# A nanobody against Corynebacterium haloacid dehalogenase

An arginine on a helix of Corynebacterium haloacid dehalogenase marked this binding site, offering a charge for a salt bridge and a long flank for aromatic rings to rest against. Every structure and binding change described here came from a computational prediction, and none was measured.

Target sequence: MNRAFMQQSEVCRRTEAVLFDFNGTLSDDETILERSYAQALENAELAPLGPGEYAACLGKSEPEIARDILTPRHATDRYTEFLAAVGAAYAQLSWRAGCIDKQTVEFVRSLKGQGYPLGIVTGTLRQMIMPAVRDNGLEDHLDVIVTIEDVAHGKPAPDGYLQAAAVLGVEPGAVLAFEDSRAGVESARSAGMSVVGIGPNTGESSALVARFPDMRSAAASLMRVLRK

Starting nanobody: QVQLQESGGGLVQAGGSLRLSCATSTHISSFKAMAWFRQAPGKEREFVAVLYVRTGAADYANSVKNRFTISRDNAKNTVYLQMNSLKPEDTAVYYCAATSGLFVGYLPEYYDNWGQGTQVTVSS

Numbering runs sequentially along each chain, so every residue numbered above 124 belongs to the target.

In the starting model, the binder's CDR3 surrounded that arginine, R126, with F103, E109 and Y110, while L102 paired backbones with target I145. CDR2 covered a helix end, from target Q163 to G169, and K32 of CDR1 hydrogen-bonded to the backbone of target D143. Each round made one substitution in the template, meaning the best design so far.

## CDR2 and the helix end

In round 1, A57I improved predicted target engagement over the starting template. Alanine had only grazed target A166, whereas isoleucine settled against it, probably because the longer nonpolar side chain bridged a small gap. I57 joined the template.

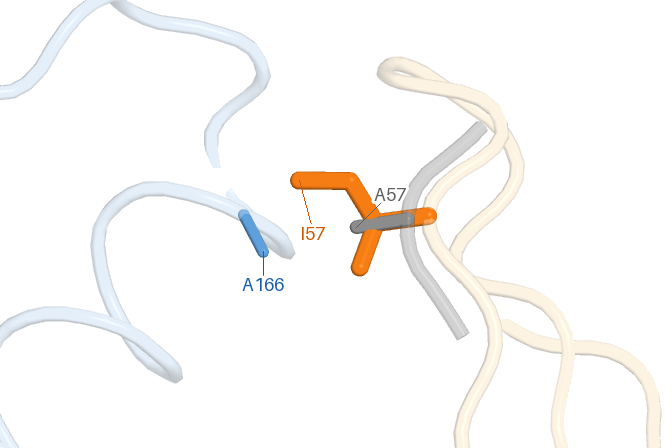
A57I beside target A166, with the old side chain gray, the new one orange and target residues blue. The close-ups each come from a single predicted structure, whose polar contacts are dashed; the discussion ignores those that don't recur across predictions.

The round 2 binder, with Y52H, was a far weaker predicted hit than the template. Tyrosine had lain across target Q163, A166 and V167, and with histidine the binder could not be placed reliably. The smaller, more polar ring may have covered this largely nonpolar surface poorly.

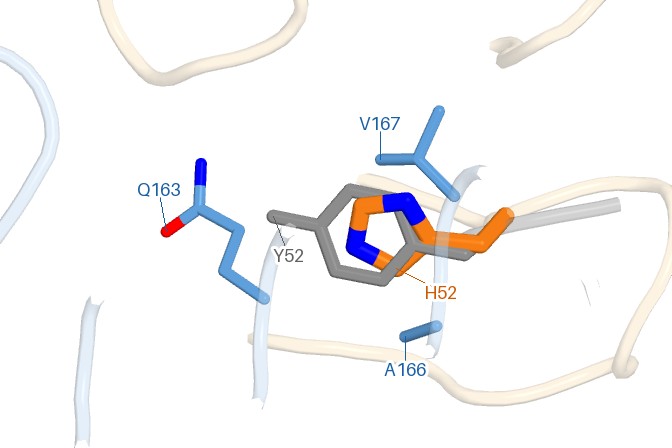
Y52H with target Q163, A166 and V167.

Modeling suggested that R54S, in round 3, cost the binder affinity. Arginine had rested on target G169, while serine only skimmed A166 through G169, perhaps lacking the reach for firm contact.

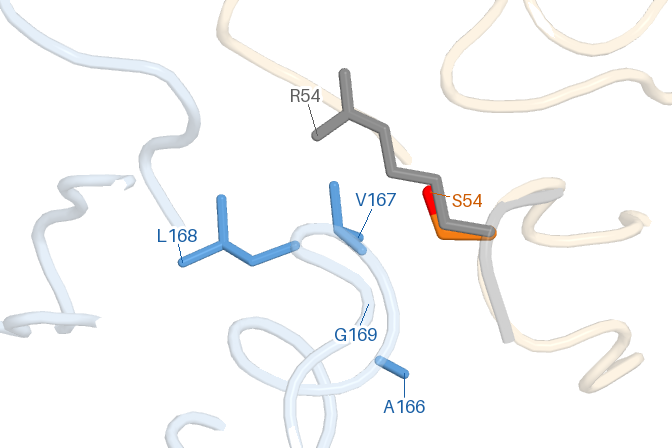
R54S with target A166 through G169.

In round 4, T55G left the modeled binder about as sticky as the template. Threonine had touched target A166 and G169 and hydrogen-bonded to the A166 backbone. Glycine gave up the packing but bonded to A166 through its own backbone, which may have sufficed. The template kept T55.

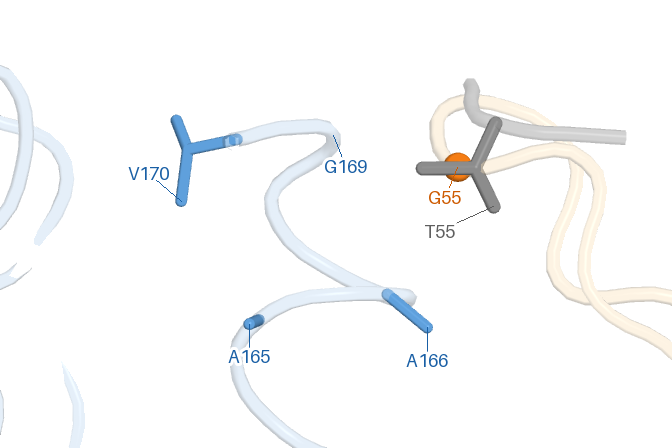
T55G with target A165, A166, G169 and V170.

## Side chains across CDR3 and CDR2

Predictions placed Y106W, in round 5, level with the template. This CDR3 tyrosine had leaned on target D150, and tryptophan lay against V151 and A152 instead. One aromatic contact apparently replaced another, and the substitution was not kept.

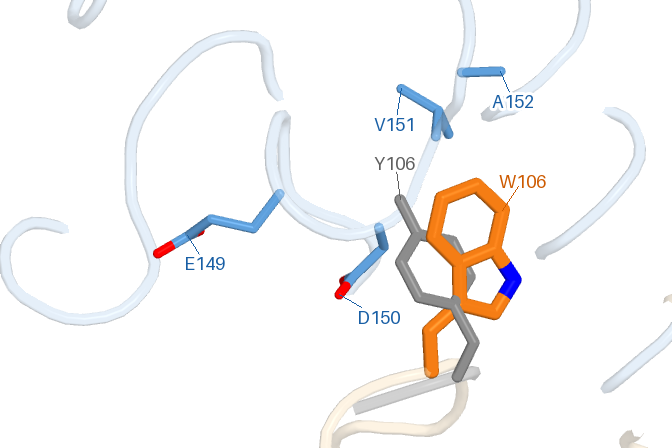
Y106W with target E149 through A152.

Per the model, binding fell sharply after V104W in round 6. Valine in CDR3 had sat against target V167, its backbone hydrogen-bonded to Q163. Tryptophan yielded no trustworthy arrangement of the complex, suggesting too little room for a bulky ring beside the helix.

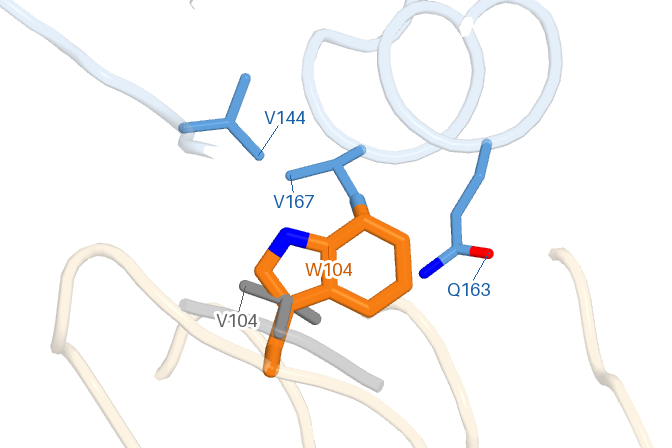
V104W with target V144, Q163 and V167.

In round 7, R54W greatly reduced predicted engagement. Arginine had met target G169, but the variant had no dependable pose to inspect. Size alone seemed unable to replace a flexible, charged side chain.

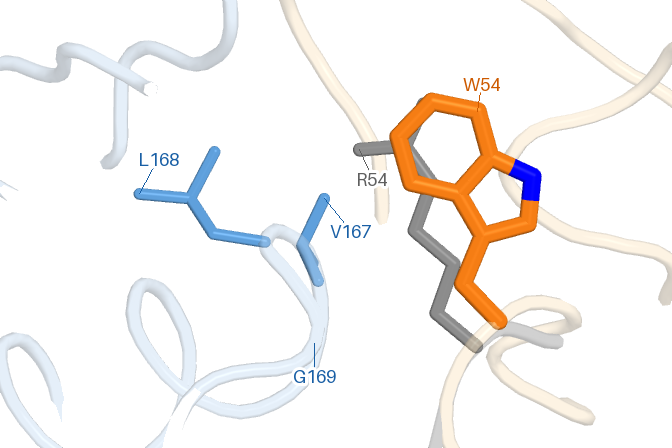
R54W with target V167, L168 and G169.

With Y52I, the round 8 binder was a weaker predicted hit than the template. Isoleucine held on to target A166 and V167 but not Q163. Nearby, binder T55 lost its hydrogen bond and its G169 contact, and I57 came away from A166, so tyrosine may have helped seat the whole loop.

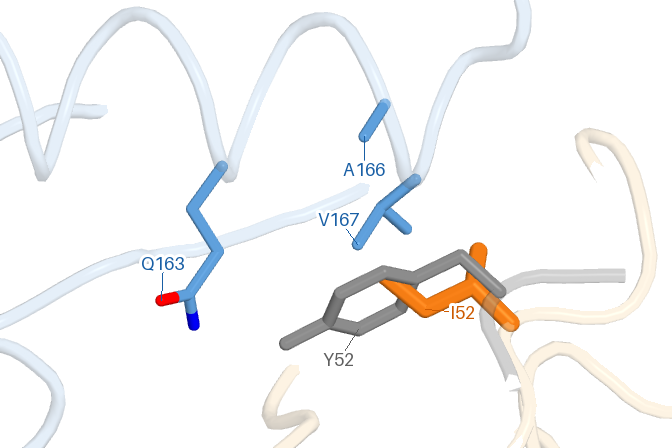
Y52I with target Q163, A166 and V167.

Modeling suggested a large loss of affinity upon Y52Q in round 9. Tyrosine's contacts with target Q163, A166 and V167 gave way to an uncertain placement. Both polar replacements had now fared worse than isoleucine, implying that nonpolar surface mattered here.

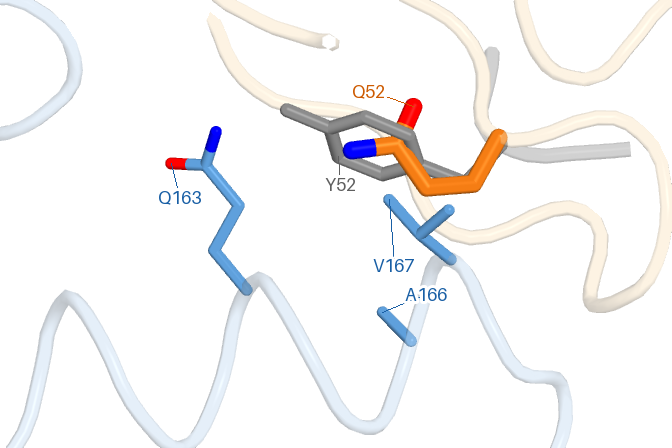
Y52Q with target Q163, A166 and V167.

In round 10, Y106L rendered the modeled binder less sticky. Leucine scarcely reached target D150, where tyrosine had rested. Since tryptophan had been tolerated, a broad aromatic face probably suited this target loop better than a branched chain.

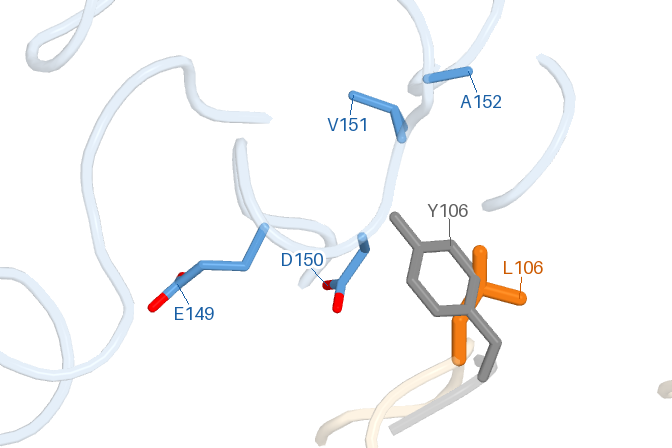
Y106L with target E149 through A152.

Predictions put R54T, in round 11, far below the template. Threonine preserved the contact with target G169, and binder F103, Y106 and L107 gained contacts with target I129, V151 and E149, respectively. These contacts did not explain the drop.

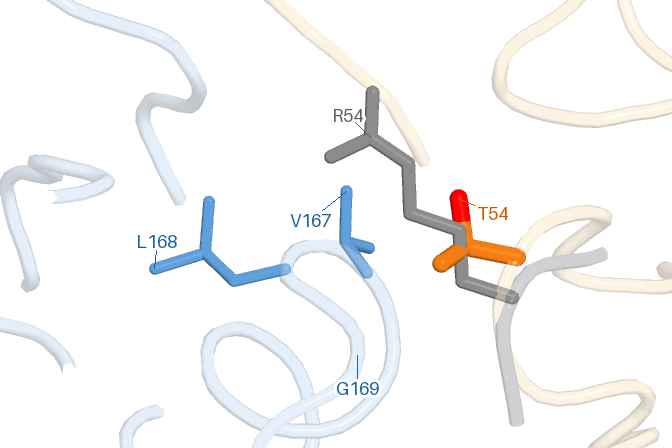
R54T with target V167, L168 and G169.

Computed binding moved downward after G101N in round 12. Glycine in CDR3 had brushed target D143, whereas asparagine found no lasting partner, although binder Y52 gained a hydrogen bond to target Q163. The contacts left the cause unclear, but the loop may have needed glycine's backbone freedom.

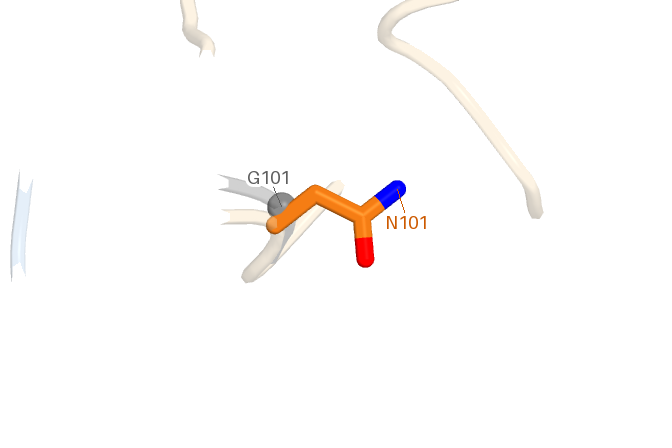
Close-up of G101N in the binder.

## The acidic loop and the helix end

In round 13, L107F improved predicted engagement. Leucine in CDR3 had hardly met target E149, while phenylalanine lay against it, plausibly presenting its flat ring to the glutamate's carbon chain. Binder Y52 lost its contact with target Q163 along the way. F107 joined I57 in the template.

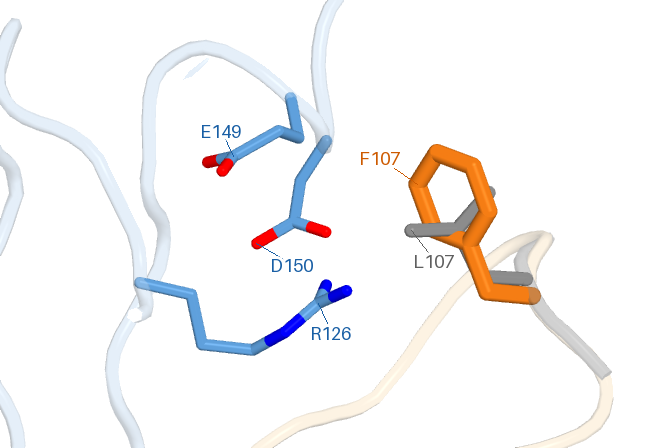
L107F with target R126, E149 and D150.

The round 14 binder, with T55Y, was a far weaker predicted hit than this template. Tyrosine kept threonine's interactions with target A166 and G169, reached V170 and E171, and hydrogen-bonded to E171. Those additions did not account for the loss, though accommodating the ring may have strained CDR2.

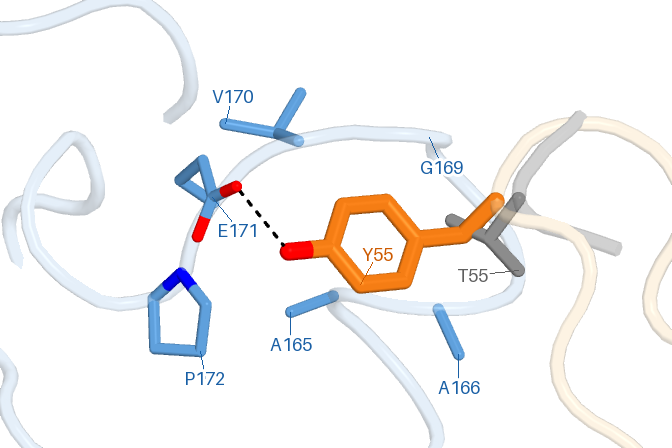
T55Y with target A166, G169, V170 and E171.

Modeling suggested that the binder lost affinity upon F107R in round 15. Opposite charges might have attracted, but arginine only skirted target E149 and D150 and formed no salt bridge. Losing the ring's fit against E149 probably mattered more than binder Y52 regaining its Q163 contact.

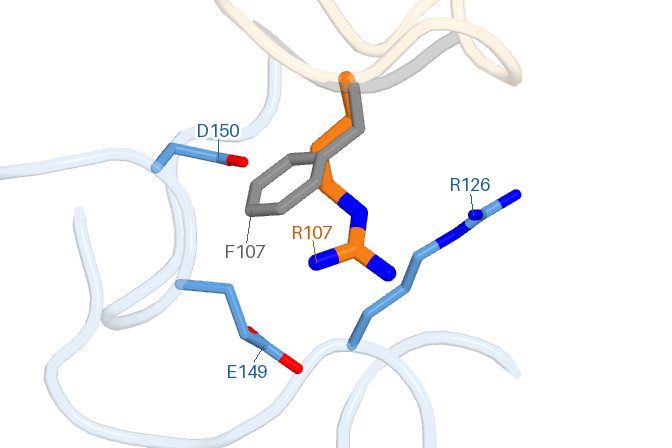
F107R with target R126, E149 and D150.

In round 16, T55S made the modeled binder stickier. Serine kept the contact with target A166 and the hydrogen bond to its backbone, but released G169. Given the glycine and tyrosine results, a hydroxyl with little bulk seemed to fit this helix end best. S55 was kept.

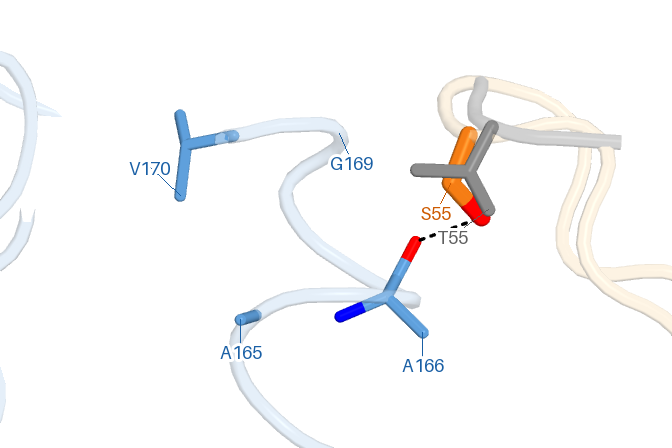
T55S with target A165, A166, G169 and V170.

## The whole interface

The best design combined A57I, L107F and T55S, and its predicted binding ranked far above the start, with a confidently modeled interface.

Final sequence: QVQLQESGGGLVQAGGSLRLSCATSTHISSFKAMAWFRQAPGKEREFVAVLYVRSGIADYANSVKNRFTISRDNAKNTVYLQMNSLKPEDTAVYYCAATSGLFVGYFPEYYDNWGQGTQVTVSS

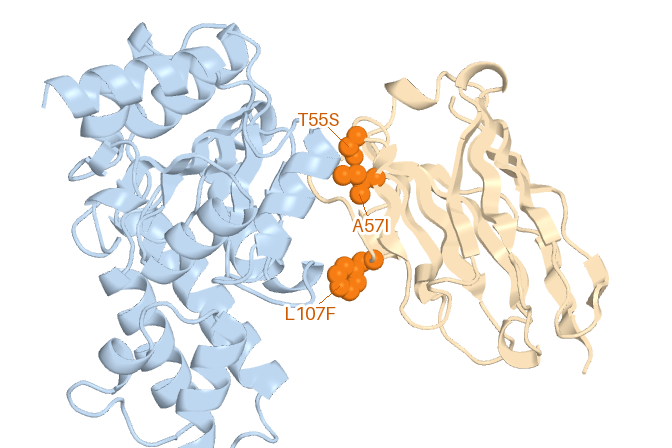
The final complex, with the target pale blue, the binder pale orange and the substituted side chains as orange spheres.

At the target's helix end, the predictions favored a binder with tyrosine at 52 over A166 and V167, arginine at 54, a small hydroxyl at 55 and a nonpolar side chain at 57 long enough to reach A166. At the acidic loop, they favored aromatic rings at binder positions 106 and 107, against target D150 and E149.

Binder K32, L102, F103, E109 and Y110 also carried the modeled interface, supplying hydrogen bonds, nonpolar cover for target I145 and the salt bridge to R126. They were never varied, so their preferences remained untested.

The predictions disfavored smaller or more polar side chains at 52, every replacement tried at 54, large rings at 55 and 104, asparagine at 101, leucine at 106 and arginine at 107. Overall, they favored modest adjustments of fit, and extra contacts alone were a poor guide to predicted binding.